# A nanobody against a MORN repeat protein

The target is a MORN repeat protein from Microbacterium barkeri.

Target sequence: MSRPLPEQEALAVPDGVYYAVFDDQGEPGTPLSQRGIFTTWTFEGAAVDFGEFECTEERPLFERSGEIVGQSVRWNSYDGETPILTPHEDGSVGVEDMYDTFVLFPDGSPEADDVKARVAANPACAG

Starting nanobody, numbered sequentially along the chain: DVQLQASGGGSVQAGGSLRLSCVASQNIFFFINGGWYRQVPGSQRERVALINDDDKSNAGSVEGRFTISRDNAKNSIYLQMNNLKPEDSAVYYCRAAFYRAYWGQGTQVTVSS

Backbone model:
Amino acid sequence: MSRPLPEQEALAVPDGVYYAVFDDQGEPGTPLSQRGIFTTWTFEGAAVDFGEFECTEERPLFERSGEIVGQSVRWNSYDGETPILTPHEDGSVGVEDMYDTFVLFPDGSPEADDVKARVAANPACAG
Amino acid sequence: DVQLQASGGGSVQAGGSLRLSCVASQNIFFFINGGWYRQVPGSQRERVALINDDDKSNAGSVEGRFTISRDNAKNSIYLQMNNLKPEDSAVYYCRAAFYRAYWGQGTQVTVSS
């Protein structure tokens, strides 16, 4: 290795909005699997904004901000959890922490379009 | 996996009060994104109250009769329900969200007139 490992340098994730896709949509009987809930992560340089939305992106149910430190995200209002990011060659980003593993797909990808279509088709989401 | 245990439901006369509790089965340092929802059979689930992790919370109920609160030391959220009416009868579900939602199994609230 001709240079130090980038443990303190922020991992470079292309700027933009990414849609989270989970392997499961919750267990059978999970009440909100039928609602148009989705989450996005927005990257701008090392800055990260997480939002959880219901039906539209205008007002989140929950939001959180943080920054990339090395390969992890440090959340500004929460200091216990530091998910690890793994960029993929297709432009998606793997996310792994002690509770979950999932993938972020950039806006414009087929997977992001599938999330939007699921939300738009949900009867609970008028319009 | 994280599991949520809801409790505190039961039968009460109209005008009464109940306090629902929801505790996580594992050490999630706090309920960062908590909420309560309710559902009667045959109806869509209704959001009752949400609570966030900072000063930007959406605390409180839609109708002003229900109040959500959090106790991070007990890894719990609560729903204080006052002046209960028969139309408040439902199964109440607690919710915690991290990067995805976690749900309790529900607790039945029955309000008799």

All structures and binding effects here are computed, not measured.

## CDR1 and CDR2

The first candidate combines F to K at position 30 in CDR1 with D to R at position 55 in CDR2. Relative to the baseline, here the starting nanobody, these replacements make the predicted interaction weaker. Neither original residue has a steady target contact, and the candidate cannot be placed reliably, so contacts offer no explanation.

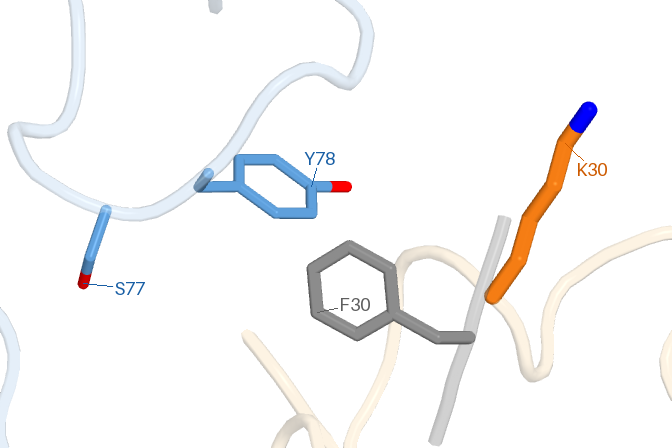
F to K at position 30 near target S77 and Y78, with the old side chain gray, the new one orange and target residues blue. Here and below, any dashes link polar atoms that lie close in one sampled model; only those that persist from model to model count as bonds in the text.

The next candidate has I to F at position 32, N to T at position 33 and D to R at position 55. It is predicted to bind less strongly than the baseline. The original I32 rests against target Y78, and N33 against target F62. With the binding mode now uncertain, what their replacements touch is unknown.

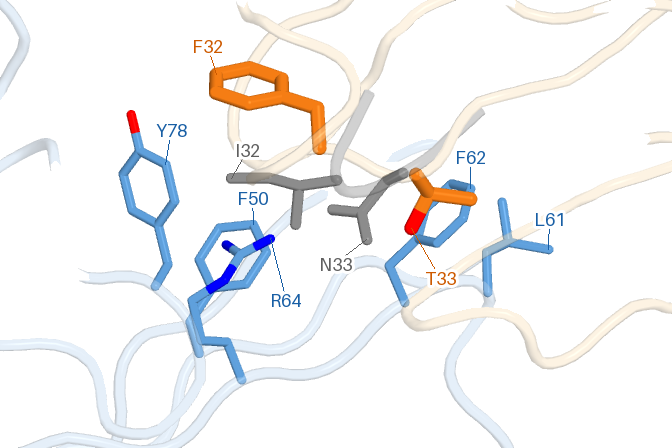
I to F at position 32 and N to T at position 33, overlaid on the earlier pose near target F62, R64 and Y78.

With F to L at position 30, I to Y at position 32 and G to D at position 34, the nanobody is expected to bind less readily. These CDR1 replacements enlarge the side chain facing target Y78 and add a charge where glycine grazes target F62. Either could be disruptive, but no dependable pose emerges to tell.

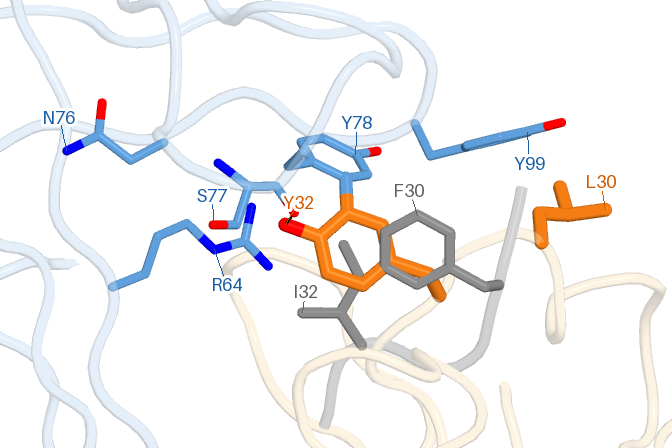
I to Y at position 32 and F to L at position 30, near target R64, Y78 and Y99.

For I to F at position 32 alone, predicted affinity is compromised. Isoleucine lies against target Y78, whereas the phenylalanine candidate finds no convincing placement. The larger ring may fit poorly among the starting loops.

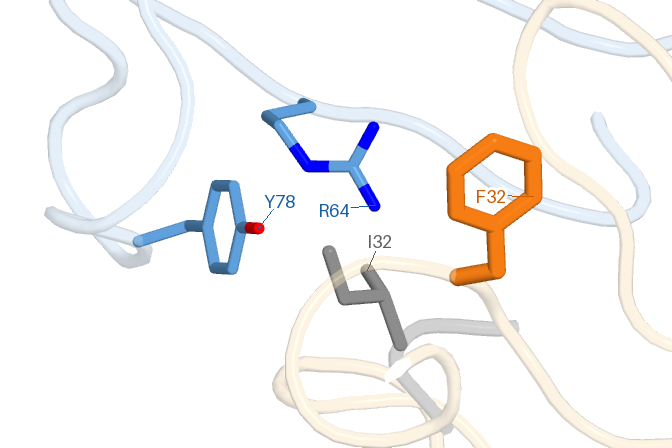
I to F at position 32, overlaid on the earlier pose beside target R64 and Y78.

On its own, D to R at position 55 makes the predicted interaction much weaker than the baseline's. Binder D55 has no lasting target contact, and the arginine candidate has no trustworthy pose, so the cause is unclear. This charge reversal may also have burdened the earlier candidates that contain it.

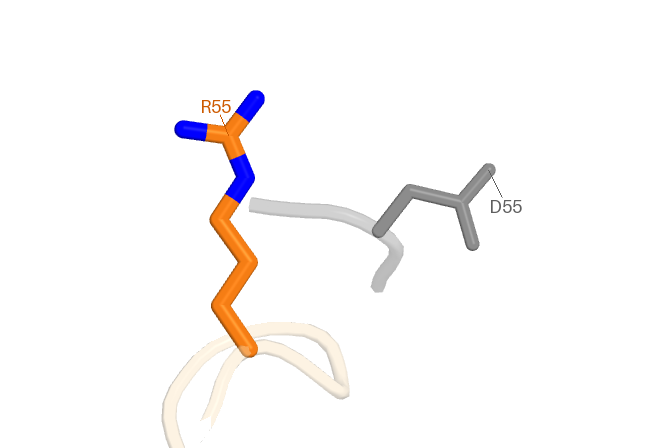
D to R at position 55, overlaid on the earlier pose, with no target residue close enough to draw.

## CDR3 and the surface around target D97

A candidate joins F to K at position 30 and I to F at position 32 with F to R at position 98 in CDR3. It is predicted to bind more strongly than the baseline. Binder F98 lay against target Y78 and E81, while R98 forms salt bridges with target E81 and D97, a plausible match for this acidic patch. Binder F32 meets target Y99 in place of Y78, and K30 has no steady partner. The gain belongs to the combination, which succeeds even though F32 alone was unfavorable, and all three replacements enter the baseline.

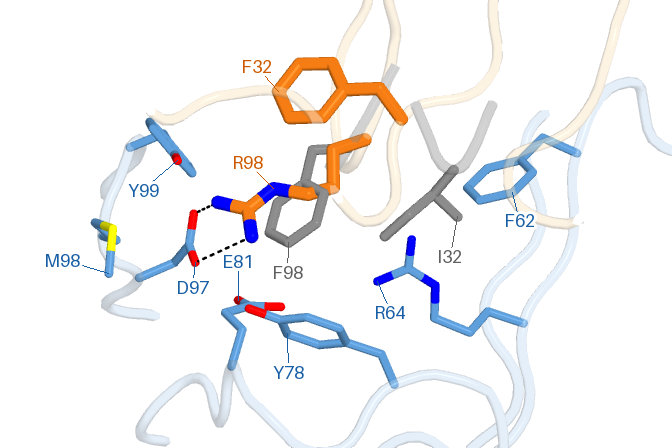
F to R at position 98 and I to F at position 32, with target Y78, E81, D97 and Y99.

Given Y to F at position 99 and Y to W at position 102, both in CDR3, the nanobody is expected to bind about as before. Binder F99 keeps the tyrosine's packing against target W41, F50, W75, D97 and F102 and adds P83, but loses the hydrogen bond to W75. Binder W102 trades a hydrogen bond to target D100 for packing. Ring burial may matter more than the hydroxyls, or the effects may cancel. The baseline keeps both tyrosines.

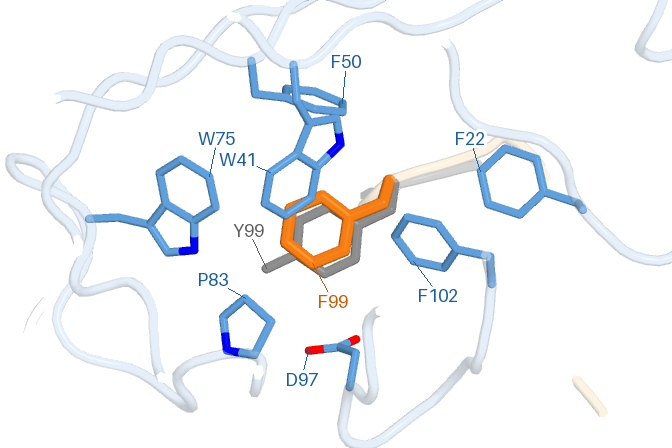
Y to F at position 99 among target W41, F50, W75, P83 and F102.

## CDR2 beside target L61 and F62

For N to A at position 52, predicted affinity falls. The asparagine only brushes target F62, and alanine has no steady contact. Elsewhere, binder R47 loses its salt bridge to target E54, and both R47 and L50 leave target L61. New packing, including binder Y37 against L61, apparently does not compensate, and N52 stays.

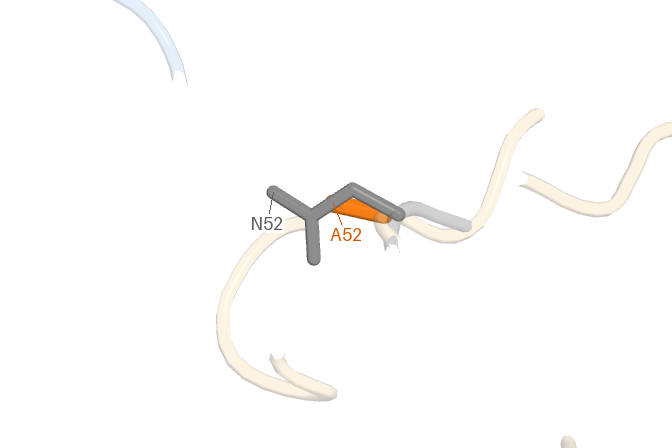
N to A at position 52, with the old binder overlaid on the new pose and no target residue close enough to draw.

Relative to the baseline, L to W at position 50 weakens the modelled interaction. Leucine sits against target L61, but tryptophan finds no stable partner and the nanobody shifts. Salt bridges from binder R47 to target E54 and from binder D53 to target R64 disappear. The bulky indole may be hard to accommodate here, and leucine is retained.

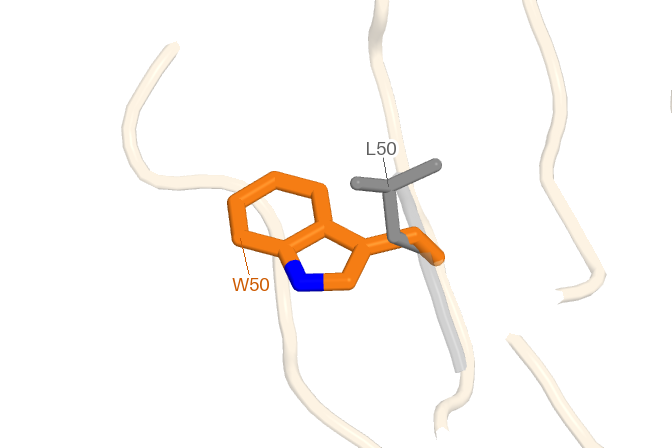
L to W at position 50, with the old binder overlaid on the new pose and no target residue close enough to draw.

## The loops facing target Y78 and Y99

The candidate with G to Y at position 34 is predicted to bind more strongly than the baseline. Neither residue holds a steady target contact, but the pose changes: binder K30 gains a backbone hydrogen bond to target Y78, and binder F32 settles against target F62 and Y78. Some packing on target L61 and Y99 is lost. Tyrosine probably acts indirectly, perhaps by bracing CDR1, and it joins the baseline.

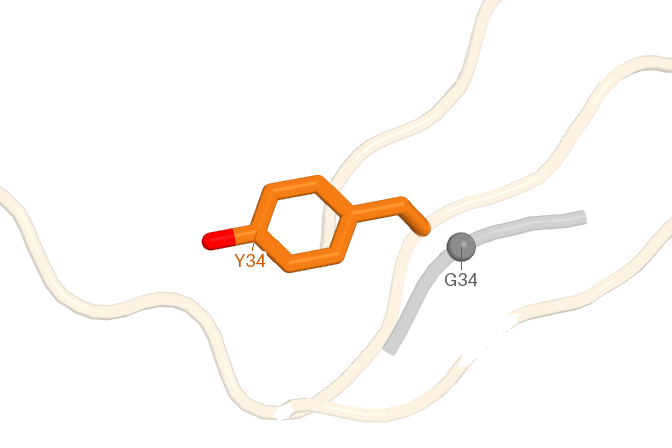
G to Y at position 34, with no target residue close enough to draw.

With K to R at position 30 and A to G at position 97, the nanobody is expected to bind less readily. Binder K30 has a backbone hydrogen bond to target Y78, a salt bridge to D79 and packing against G80. In a shifted pose, arginine instead reaches target E81, M98 and Y99, while glycine gives up alanine's faint touch on target E52. Keeping the positive charge does not preserve the contacts, though either replacement could cause the shift. Neither is kept.

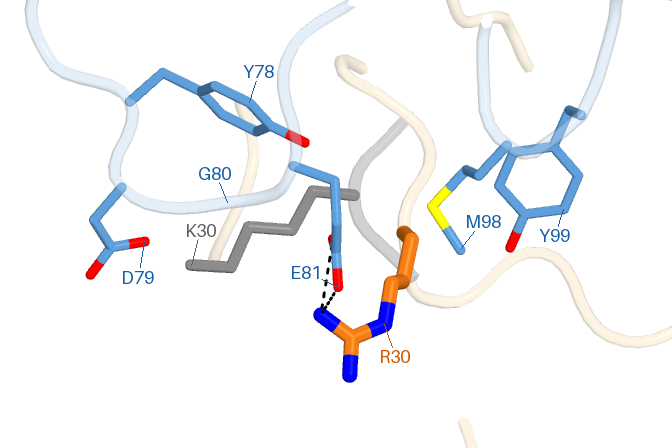
K to R at position 30, with target Y78, D79, G80, E81, M98 and Y99.

For D to H at position 53 with R to N at position 100, predicted affinity is severely compromised. Binder D53 loses its salt bridge to target R64, and histidine merely skims target Y78 and D79. Binder N100 keeps the packing on target F22, but hydrogen bonds to D24 and Q34 replace arginine's salt bridges to D24 and D100. The pose moves, and CDR1 loses contacts with target F62 and Y78. Removing charge pairs from separate loops at once likely explains the size of the drop.

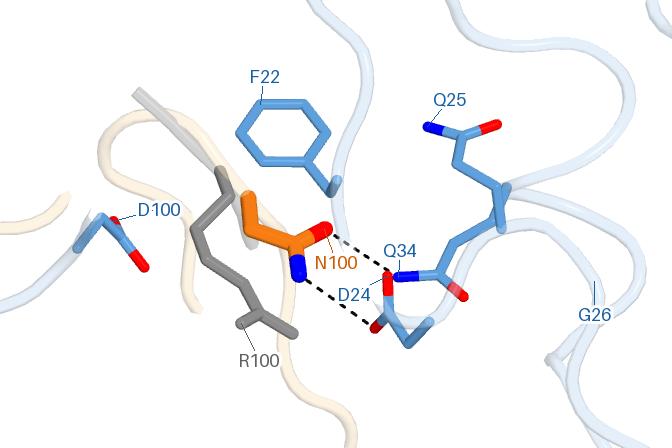
R to N at position 100, with target F22, D24, Q34 and D100.

Relative to the baseline, F to S at position 29 strengthens the predicted interaction. The phenylalanine only grazes target Y99, and serine has no steady contact. The one gain is binder A97 packing against target F62. Shedding an underused ring may let the loops settle, although the contacts say little. S29 is carried forward.

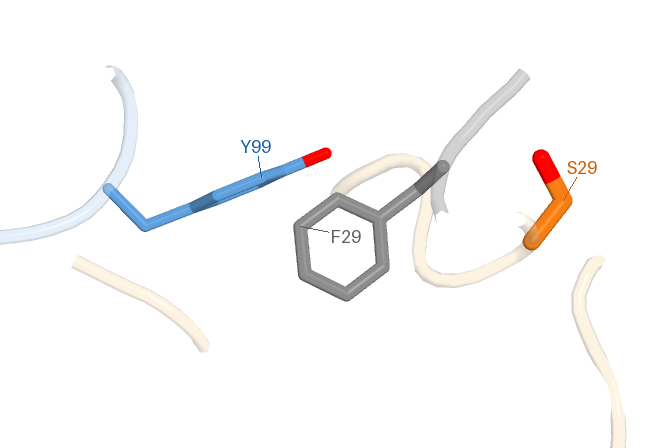
F to S at position 29, beside target Y99.

## Around target E52, F62 and R64

On this baseline, the candidate with N to A at position 52 is predicted to bind less strongly. Asparagine lightly touches target L61 and F62. Alanine actually packs against F62, while binder A97 loses its contact there. Since alanine is unfavorable in both backgrounds, asparagine may help shape CDR2 in a way direct contacts do not show.

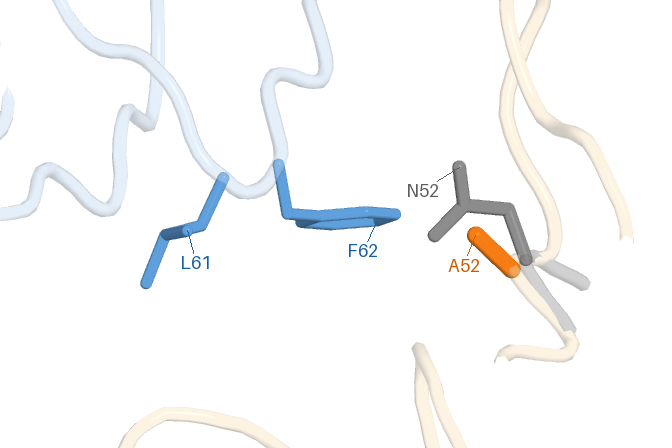
N to A at position 52, beside target L61 and F62.

With D to R at position 53 and D to E at position 54, the nanobody is expected to bind less readily. Both aspartates form salt bridges with target R64 in the baseline. Binder R53 puts a like charge beside R64 and pairs with target D79, which binder K30 abandons along with Y78 and G80. Binder E54 keeps its charge but only brushes target S77. Short acidic side chains seem better suited to R64, and both aspartates stay.

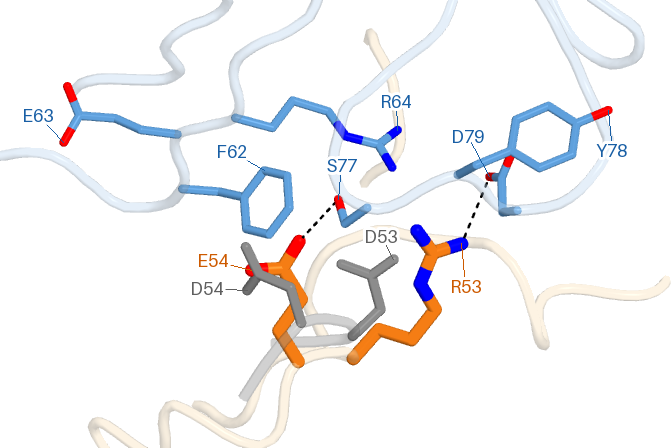
D to R at position 53 and D to E at position 54, with target R64, S77 and D79.

For N to Y at position 33, A to P at position 97 and R to E at position 98, predicted affinity drops sharply. In the baseline, N33 and A97 rest on target F62, while R98 hydrogen-bonds to target Y78 and the E81 backbone and forms a salt bridge with D97. The candidate has no reliable pose. Glutamate could be repelled by that acidic patch, proline could distort CDR3 and tyrosine could crowd F62, but their shares cannot be separated.

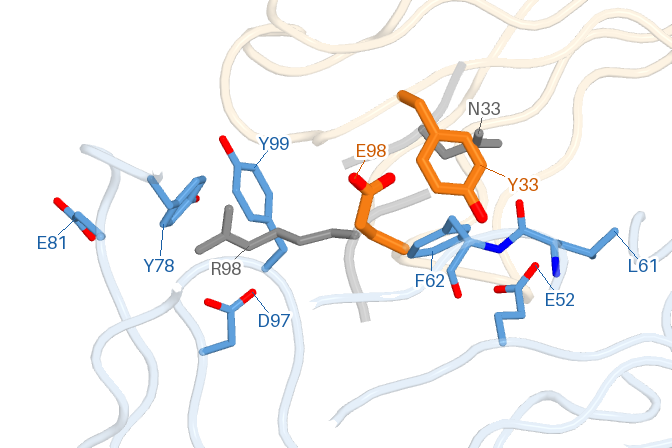
R to E at position 98 and N to Y at position 33, overlaid on the earlier pose near target F62, E81 and D97.

Together, N to T at position 33 and A to G at position 101 in CDR3 make the modelled interaction stronger than the baseline's. Threonine keeps the packing on target F62, and glycine gives up a marginal contact with target E52. Binder R47 regains its salt bridge to target E54, binder N52 meets target F62 and framework Q44 reaches target P123, while binder F32 leaves target R64 and binder A97 leaves F62. A subtle reseating may account for the gain. Both replacements are adopted, with neither credited alone.

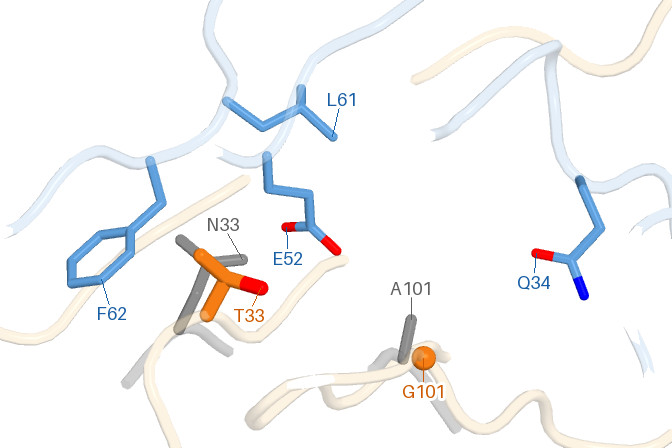
N to T at position 33 and A to G at position 101, with target Q34, E52, L61 and F62.

The candidate with L to F at position 50 and R to E at position 95 in CDR3 is predicted to bind less strongly than the baseline. Binder R95 lies against target I37 and pairs with target E52, whereas glutamate brings a like charge near E52. Binder F50 loses leucine's slight contact with target L61, and the framework contacts with target E54 and P123 vanish. Repulsion is a likely contributor, though the larger ring may also cost something. Neither replacement is kept.

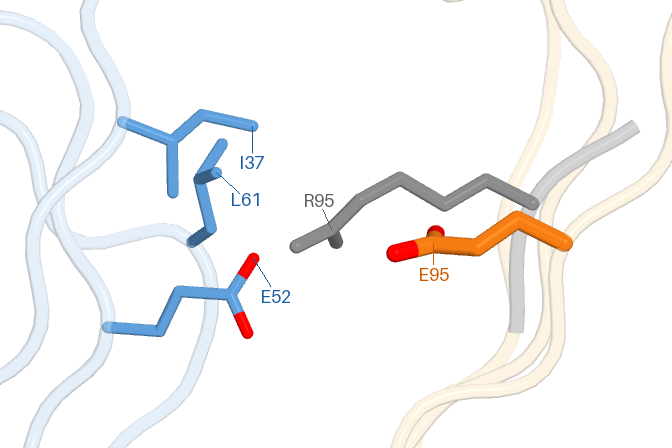
R to E at position 95, with target I37, E52 and L61.

## The interface as a whole

The best design carries S29, K30, F32, T33, Y34, R98 and G101. Its modelled interface is confident, and it is predicted to bind far better than the starting nanobody.

Final sequence: DVQLQASGGGSVQAGGSLRLSCVASQNISKFFTYGWYRQVPGSQRERVALINDDDKSNAGSVEGRFTISRDNAKNSIYLQMNNLKPEDSAVYYCRAARYRGYWGQGTQVTVSS

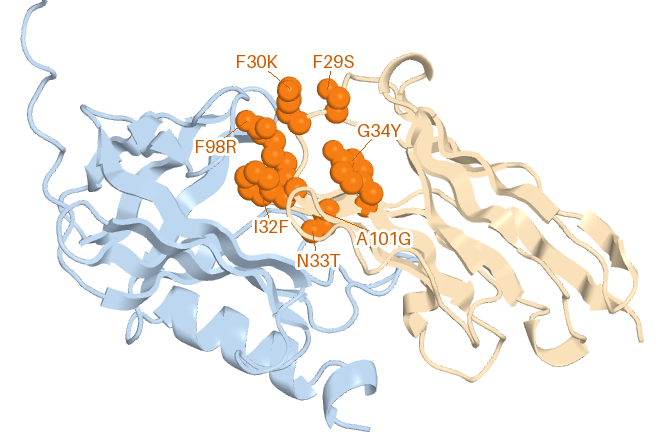
The whole final complex, with the target pale blue, the binder pale orange and side chains that differ from the start as orange spheres.

The predictions favor aromatic packing surrounded by matched charges. Binder position 99 supplies a ring to the pocket of target W41, F50, W75 and F102, where phenylalanine also appears tolerated. In the final loop context, binder F32 covers target F50, F62 and Y78, with a compact T33 beside F62. Binder S29 and Y34 help without steady target contacts.

The acidic surface appears to want positive side chains: binder K30 for target D79, R47 for E54, R95 for E52, R98 for D97, and R100 for D23, D24 and D100. Target R64 calls for the opposite charge, supplied by binder D53. Much of this evidence comes from combined replacements.

The predictions disfavor combinations that neutralize or reverse these pairs, along with large aromatics at binder position 50 and alanine at 52. They also disfavor arginine at 55, so positive charge seems useful only where an acidic partner is within reach.